Mutating a nanobody against a Streptomyces ANTAR domain protein

The target is an ANTAR domain-containing protein from Streptomyces: MSESEPERILHLQEEVDQLKEAIASHAVVDQAIGMVVALGRVSPDEGWAVLKEVSQHTNIKLRNVADLILVWGRSGDMPPEIRAELADALERYGPTQIPGAPPAG

The starting nanobody, numbered sequentially along its chain: QVQLVESGGGLVQAGGSLRLSCAASGYVSDIRTVGWYRQAPGKERELVAGIKWRSGTTYYADSVKGRFTISRDNAKNTVYLQMNSLKPEDTAVYYCAANLFFDPDKYYWGQGTQVTVSS

Predicted complex (target, then binder):
Amino acid sequence: MSESEPERILHLQEEVDQLKEAIASHAVVDQAIGMVVALGRVSPDEGWAVLKEVSQHTNIKLRNVADLILVWGRSGDMPPEIRAELADALERYGPTQIPGAPPAG
Amino acid sequence: QVQLVESGGGLVQAGGSLRLSCAASGYVSDIRTVGWYRQAPGKERELVAGIKWRSGTTYYADSVKGRFTISRDNAKNTVYLQMNSLKPEDTAVYYCAANLFFDPDKYYWGQGTQVTVSS
Repeated sequence: MSESEPERILHLQEEVDQLKEAIASHAVVDQAIGMVVALGRVSPDEGWAVLKEVSQHTNIKLRNVADLILVWGRSGDMPPEIRAELADALERYGPTQIPGAPPAG
Repeated sequence: QVQLVESGGGLVQAGGSLRLSCAASGYVSDIRTVGWYRQAPGKERELVAGIKWRSGTTYYADSVKGRFTISRDNAKNTVYLQMNSLKPEDTAVYYCAANLFFDPDKYYWGQGTQVTVSS
């Protein structure tokens, strides 16, 4: 039941690697939220909701949706089905973008 | 790239009606909202009515509620402003404008159409 010291060190190393991967994945998603906030004129919470909705409707993992948005930010390229889902989500979550109209409540 | 062309303006008697059209061309699938604005001589441009392109959700300024109706025909990529019970105070140049989902710093304006309401 007790681990040897070498087995304990290996287990801890695996845990550190798993935590490093989780941090990297979280950073990519946070960067994509920032892109959605800027392009959609939405709050960070709404940007998060937009990403989740796109992921759910396309059946593409959230990290991969985020990667595609970041690629689009650099190159302008986005798969048409992702672009369409993003536009649909921004329509539902975004405030009125017409100057002079009150914000959506 | 989106281009907007207004039409339907003219001279009308008070109490009359006009229908303005705003025809959109180019990357119309990127349109987020379309709004009608007006500017009377010596006044600031003001939003009159707006519509979200995909959902059809509308907005009206208080001064036109119950008299004006904004609508769209997606087959023709055209937004209409039906103006009823017109008053001399509605006299202005009317502009349509659109913004896009994926170019937040760009607003696309039409050239404007004159509406003149005589008493």

All structures and binding effects described here are computed predictions, not measurements.

What does R32Y+R54H+F101Y do to the starting nanobody, the running best at the outset? The binder's Arg32 (CDR1) skims the target around Pro95, Arg54 (CDR2) forms a salt bridge with target Asp88, and Phe101 (CDR3) rests against target Ala87, Leu90 and Glu91. Predicted binding is much weaker, with no reliable placement of the nanobody. Losing the salt bridge may contribute, but the mutations cannot be judged separately.

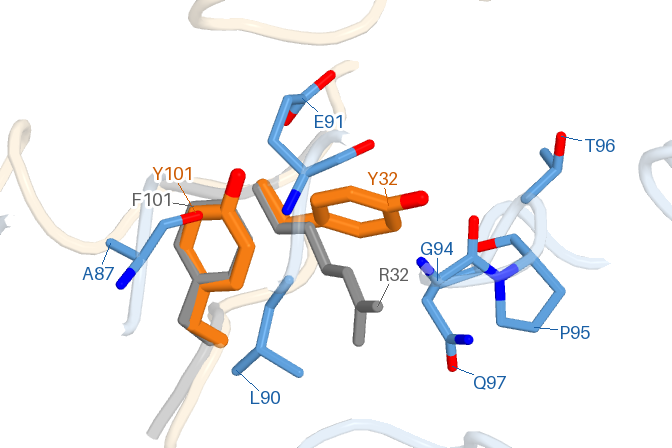
F101Y and R32Y, laid onto the earlier pose near target Ala87, Leu90, Glu91 and Pro95, with old side chains gray, new ones orange and target residues blue. Only one of the repeated predictions is pictured each time, with dashes for its possible hydrogen bonds; some don't hold up in repeat predictions, and the text doesn't count them.

How does F102Q fare? The binder's Phe102, in CDR3, lies against Trp72, Arg83, Leu86 and Ala87 of the target. Predicted affinity is lower, and the binding geometry becomes uncertain. A polar amide probably suits this largely hydrophobic patch poorly.

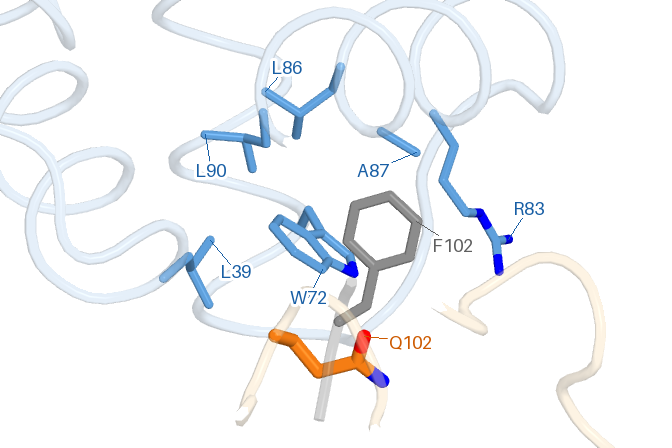
F102Q beside target Trp72, Arg83, Leu86 and Ala87.

What happens with P104F? Pro104, in the binder's CDR3, touches target Leu39 and Arg41. Predicted binding is essentially unchanged, and the running best stays. The phenylalanine keeps Arg41 and trades Leu39 for target Pro95, while binder Arg32 gains a hydrogen bond to the target's Gln97 backbone. The position seems to have room for a ring without profiting from it.

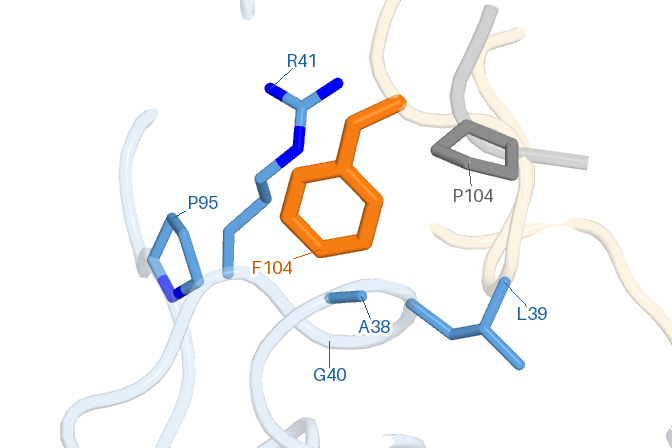
P104F with target Leu39, Arg41 and Pro95.

What about K52R? The binder's Lys52, in CDR2, leans on target Glu91 and Thr96. Predicted affinity is much higher, and this design becomes the running best. Arg52 keeps those contacts, reaches target Ile98, and forms both a salt bridge with Glu91 and a hydrogen bond to its backbone. Binder Arg32 also bonds to the target's Gln97 backbone. The charge at 52 is unchanged, so the gain likely comes from arginine's longer reach and its flat guanidinium group, which can donate hydrogen bonds in several directions.

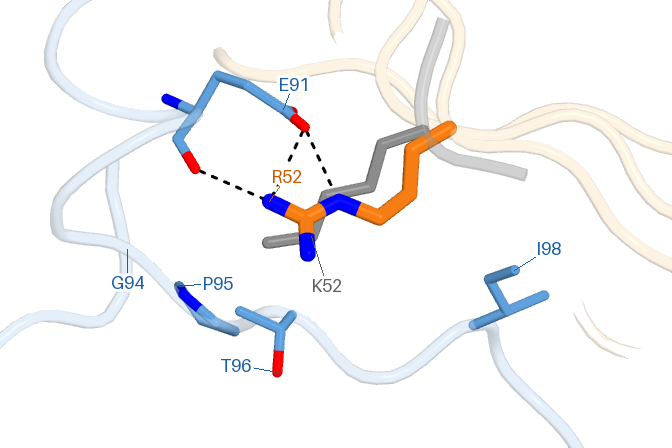
K52R among target Glu91, Thr96 and Ile98.

With Arg52 in place, what does S55P+Y59D+D105G do? In the binder's CDR2, Ser55 hydrogen-bonds to target Glu91 and Tyr59 covers target Ala101 and Pro102, while Asp105 in CDR3 pairs with target Arg41. The combination is predicted to destabilize the complex. Pro55 touches Glu91 without the hydrogen bond, Asp59 only brushes target Ile98, and Gly105 cannot form the salt bridge. Binder Tyr37 and Tyr107 pick up target Pro102, apparently too little to offset the combined losses.

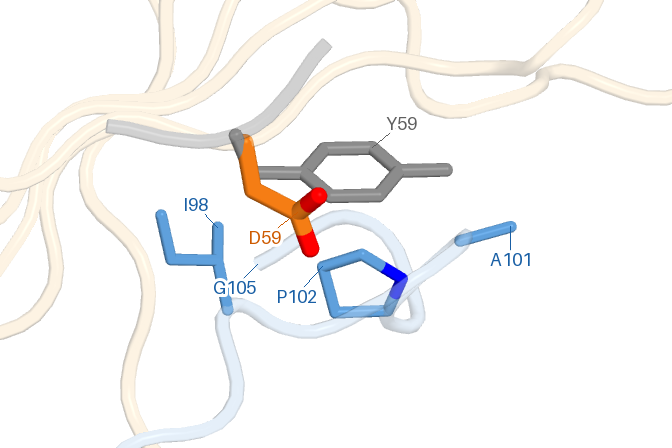
Y59D near target Ile98, Ala101 and Pro102.

How does R32N+R52K+D105G compare? Binder Arg32 hydrogen-bonds to the backbone of target Pro95 and Gln97, Arg52 grips target Glu91, and Asp105 pairs with target Arg41. Predicted binding is much weaker. Asn32 hardly reaches the target, Gly105 makes no lasting contact, and Lys52 bonds to the target's Gly94 backbone but loses the Glu91 salt bridge and Ile98. Undoing K52R plausibly explains much of the drop, though the other mutations may add to it.

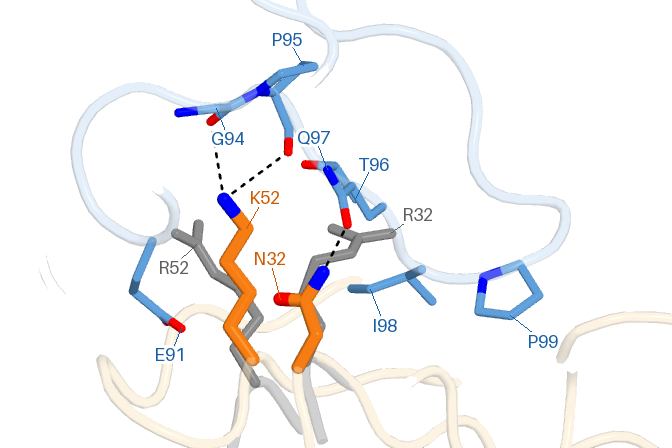
R52K and R32N near target Glu91, Gly94, Pro95 and Gln97.

What is the effect of F102M? In the running best, the binder's Phe102 meets target Trp72, Arg83, Leu86, Ala87 and Leu90. Predicted affinity is lower. Met102 keeps Trp72 and Leu90 and adds target Leu39, but lets go of the others. Binder Asp103 gains a backbone hydrogen bond with Leu39 and a salt bridge with target Arg41. This suggests that CDR3 settles differently and, in this setting, does not recover what the ring supplied.

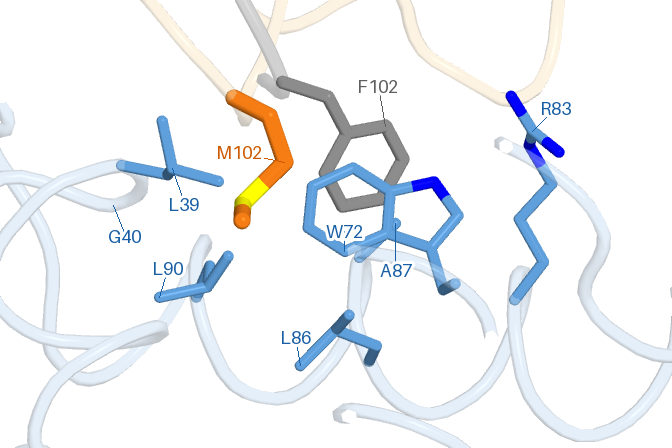
F102M with target Leu39, Trp72, Leu86 and Leu90.

Where does G50H+Y59F+F101V lead? The binder's Gly50, in CDR2, grazes target Ile98, Tyr59 lies on target Ala101 and Pro102, and Phe101 covers target Ala87, Leu90 and Glu91. These mutations are predicted to destabilize the complex severely, leaving no dependable pose. Histidine may crowd position 50 and valine may be too short at 101, but this design cannot separate their effects from that of Y59F.

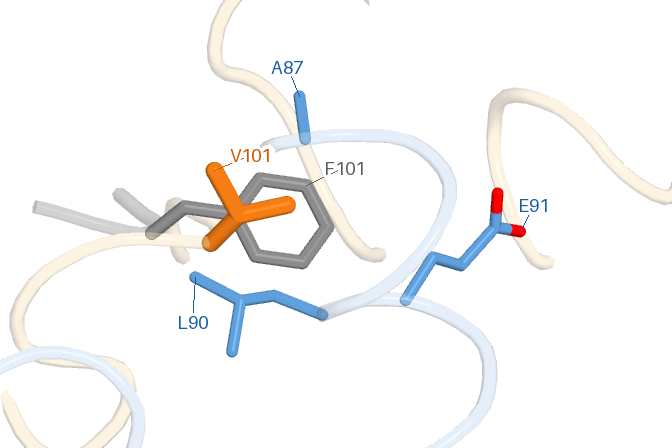
F101V facing target Ala87, Leu90 and Glu91.

What comes of D30H? Asp30, in the binder's CDR1, forms a salt bridge with target Arg83. Predicted binding is far weaker, and the nanobody has no well-defined position. Histidine offers no negative charge to the arginine, so this ion pair probably helps anchor the interface.

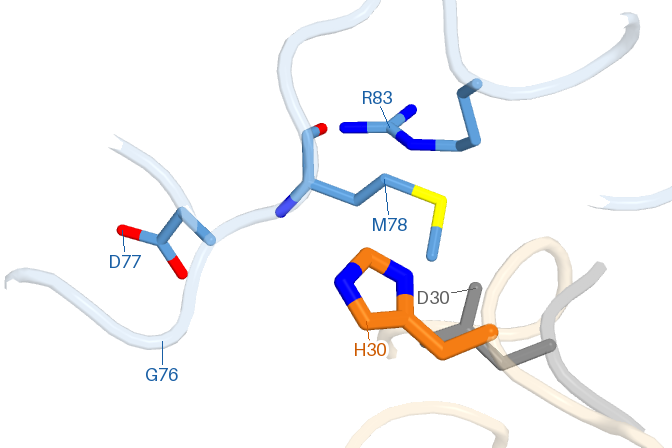
D30H near target Asp77, Met78 and Arg83.

And F102P? The binder's Phe102 fills the patch around target Trp72, Leu86 and Leu90. Predicted affinity is much lower, with no trustworthy model of the complex. Proline is short, restricts the backbone and lacks an amide hydrogen, so it may both empty the patch and distort CDR3.

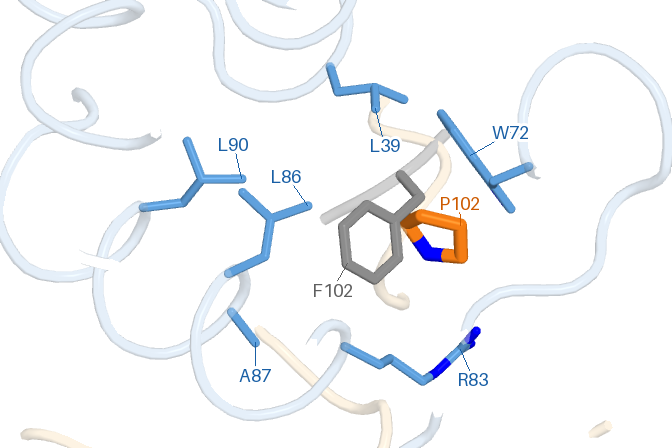
F102P beside target Trp72, Leu86 and Leu90.

What does R32K+S55N+D105Y change? Binder Arg32 bonds to the target backbone at Pro95 and Gln97, Ser55 bonds to target Glu91, and Asp105 pairs with target Arg41. Predicted binding is weaker. Asn55 preserves the hydrogen bond, but Lys32 makes only glancing contact and Tyr105 touches Arg41 without a salt bridge. Binder Arg52 also slips off target Ile98, and Arg54 sits less closely against target Asp88. The cost may be spread across these losses.

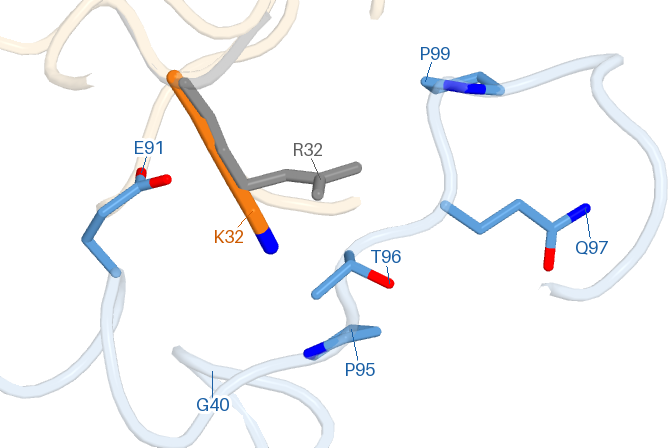
R32K near target Glu91, Pro95 and Gln97.

How does G50V fare? The binder's Gly50 has only a faint contact with target Ile98. The mutation is predicted to destabilize the complex greatly, and no convincing pose emerges. Glycine may be useful here for the space it leaves, since a branched side chain could collide with Ile98 or disturb neighboring binder residues.

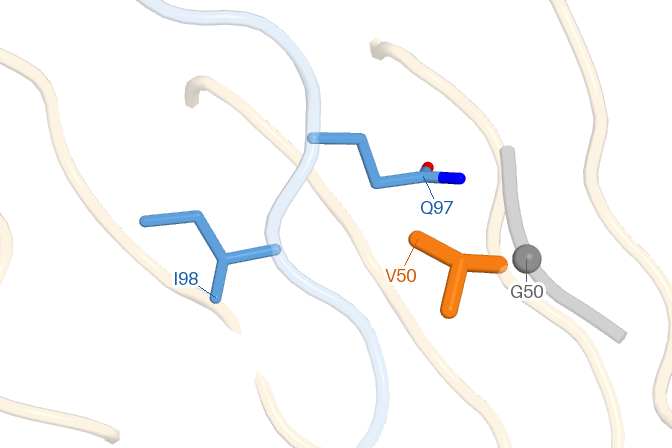
G50V next to target Gln97 and Ile98.

What happens with F101M? The binder's Phe101 lies across Ala87, Leu90 and Glu91 on a target helix. Predicted affinity is far lower. Met101 touches the same residues, while binder Arg32 swaps its backbone hydrogen bond with target Gln97 for one with target Gly40. The contacts do not readily explain so large a drop, though a rigid, flat ring may cover the helix better than a flexible chain.

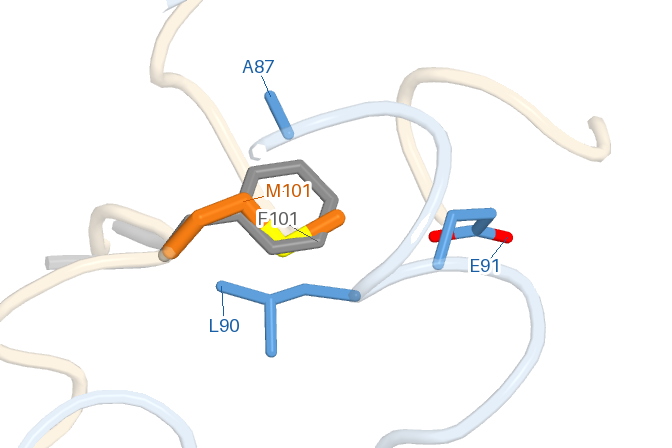
F101M against target Ala87, Leu90 and Glu91.

What about F102I? The binder's Phe102 spans target Trp72, Arg83, Leu86, Ala87 and Leu90. Predicted binding is weaker. Ile102 keeps Trp72 and Leu86 and gains target Leu39, but gives up the rest, and binder Asp103 again makes a backbone hydrogen bond with Leu39. Hydrophobicity alone seems insufficient, perhaps because the shorter, branched side chain covers less of the patch.

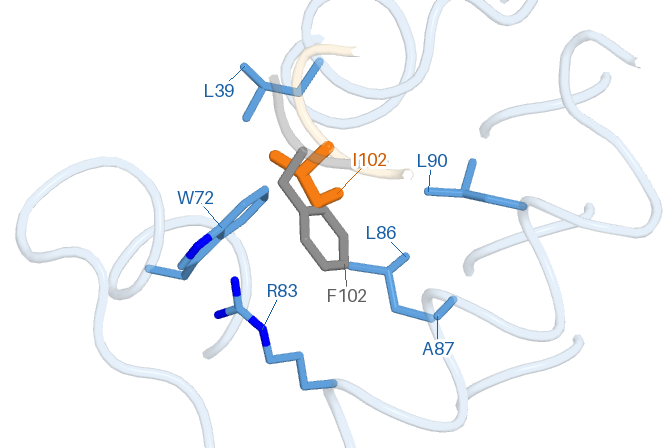
F102I with target Leu39, Trp72 and Leu86.

What is the effect of T33Y? Thr33, in the binder's CDR1, sits against target Ile98. Predicted affinity is much lower. Tyr33 still meets Ile98 and also reaches target Pro99, so lost contact is not the explanation. The bulky ring may fit awkwardly against this target loop.

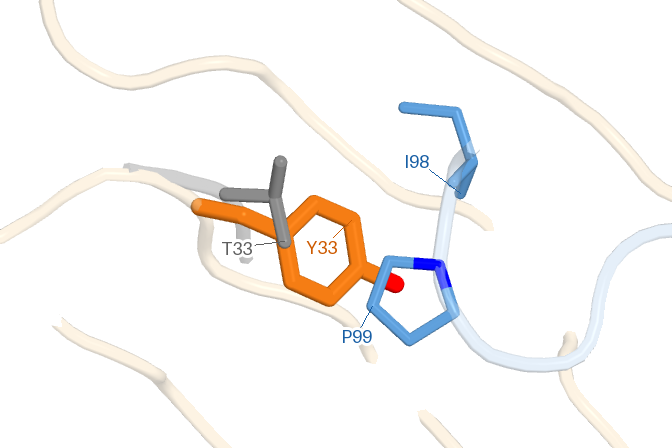
T33Y beside target Ile98 and Pro99.

How does N99D+F102M+D105G compare? All lie in the binder's CDR3, where Asn99 grazes target Pro99, Phe102 occupies the patch around target Trp72, and Asp105 pairs with target Arg41. The combination is predicted to stabilize the complex, and this design becomes the running best. Asp99 sits more firmly against target Pro99, and Met102 reaches target Val36, Leu39, Trp72, Leu86 and Leu90. Gly105 gives up the salt bridge. Binder Arg54 gains a hydrogen bond to the target's Ala84 backbone, while Arg32 comes close to the like-charged Arg41 of the target. Because F102M alone lowers predicted affinity, the gain seems to depend on one or both of the other mutations. A more flexible loop might let methionine settle deeper, but neither N99D nor D105G is tested alone.

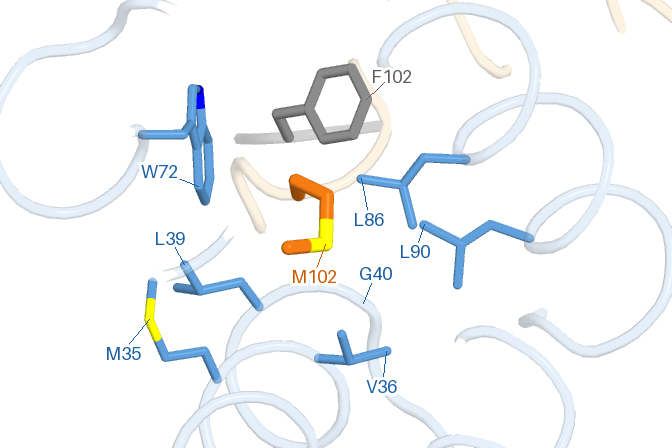
F102M among target Val36, Leu39, Trp72, Leu86 and Leu90.

On this new background, what does R54G do? The binder's Arg54 runs along target Ala87, Asp88 and Glu91, forming a salt bridge with Asp88 and a hydrogen bond to the target's Ala84 backbone. Predicted binding is much weaker. Gly54 retains only a trace of contact with Glu91, binder Asp99 leaves target Pro99, and Met102 leaves target Val36. Arginine likely supplies both charge and surface here, and may help hold CDR3 in position.

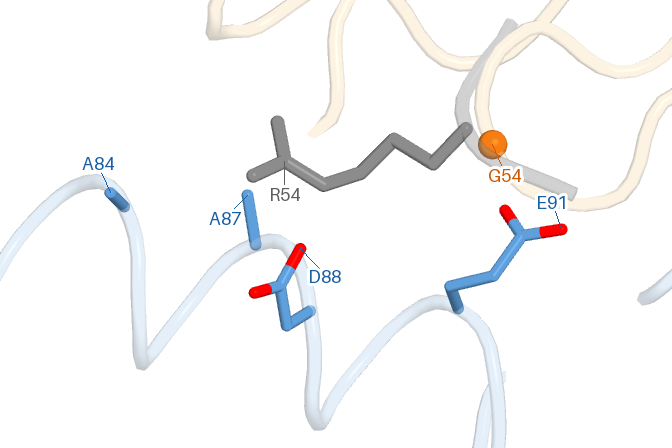
R54G facing target Ala84, Ala87, Asp88 and Glu91.

What comes of T33I? The binder's Thr33 rests against target Ile98. The mutation is predicted to destabilize the complex strongly. Ile33 keeps that contact, but binder Arg52 loses Ile98, and Arg32 and Arg54 lose their hydrogen bonds to the backbone of target Gln97 and Ala84, respectively. Binder Ser55 gains a backbone hydrogen bond with target Glu91. As with tyrosine, extra bulk may be the problem, although threonine's own hydroxyl could also matter.

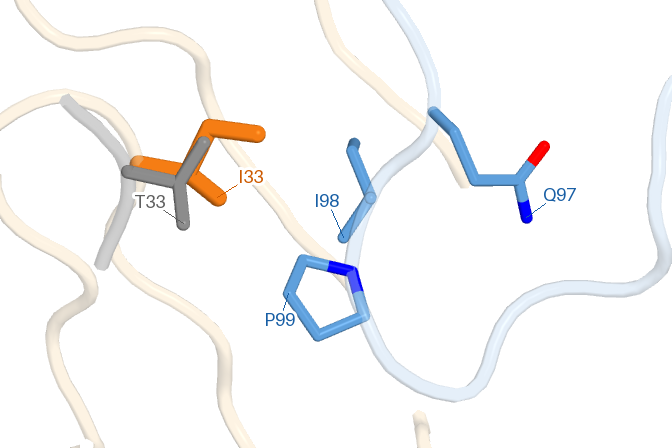
T33I near target Gln97, Ile98 and Pro99.

The best design overall carries K52R+N99D+F102M+D105G, with much higher predicted affinity than the start and a confidently modelled interface: QVQLVESGGGLVQAGGSLRLSCAASGYVSDIRTVGWYRQAPGKERELVAGIRWRSGTTYYADSVKGRFTISRDNAKNTVYLQMNSLKPEDTAVYYCAADLFMDPGKYYWGQGTQVTVSS

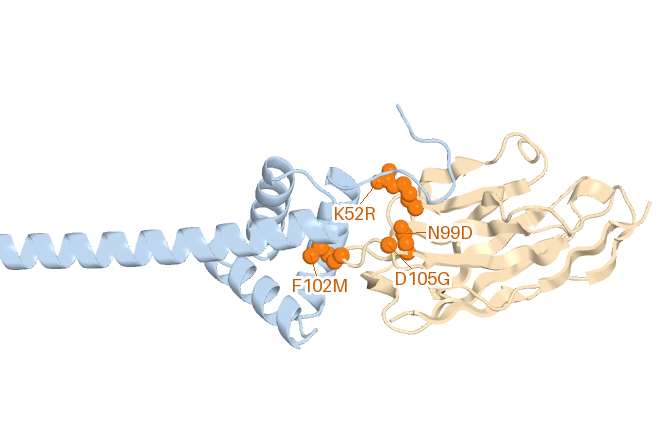
The whole final complex, with the target pale blue, the binder pale orange and side chains that differ from the start as orange spheres.

What does this target want from a binder? The predictions favor complementary charges along the target helix from Arg83 to Glu91: binder Asp30 opposite Arg83, Arg54 opposite Asp88 and Arg52 opposite Glu91, with Ser55 adding a hydrogen bond. At binder position 52, arginine is strongly preferred to lysine.

They also favor phenylalanine at binder position 101, over target Ala87 and Leu90, and a large hydrophobic side chain at 102, near target Trp72 and Leu86. Methionine is favored at 102 only in the design that also has Asp99 and Gly105, while glutamine, isoleucine and especially proline lower predicted affinity.

Against the target loop around Ile98, the predictions favor keeping binder Thr33 and Gly50 small. Binder Arg32, Tyr37, Leu47, Tyr59 and Tyr107 also line this loop, although none is mutated alone. Binder position 104 tolerates proline or phenylalanine, and the salt bridge from 105 to target Arg41 can be given up in a suitable CDR3. The changes to avoid, by these predictions, are removing the charged anchors at 30, 52 and 54, replacing the ring at 101, and adding bulk beside the target's Ile98.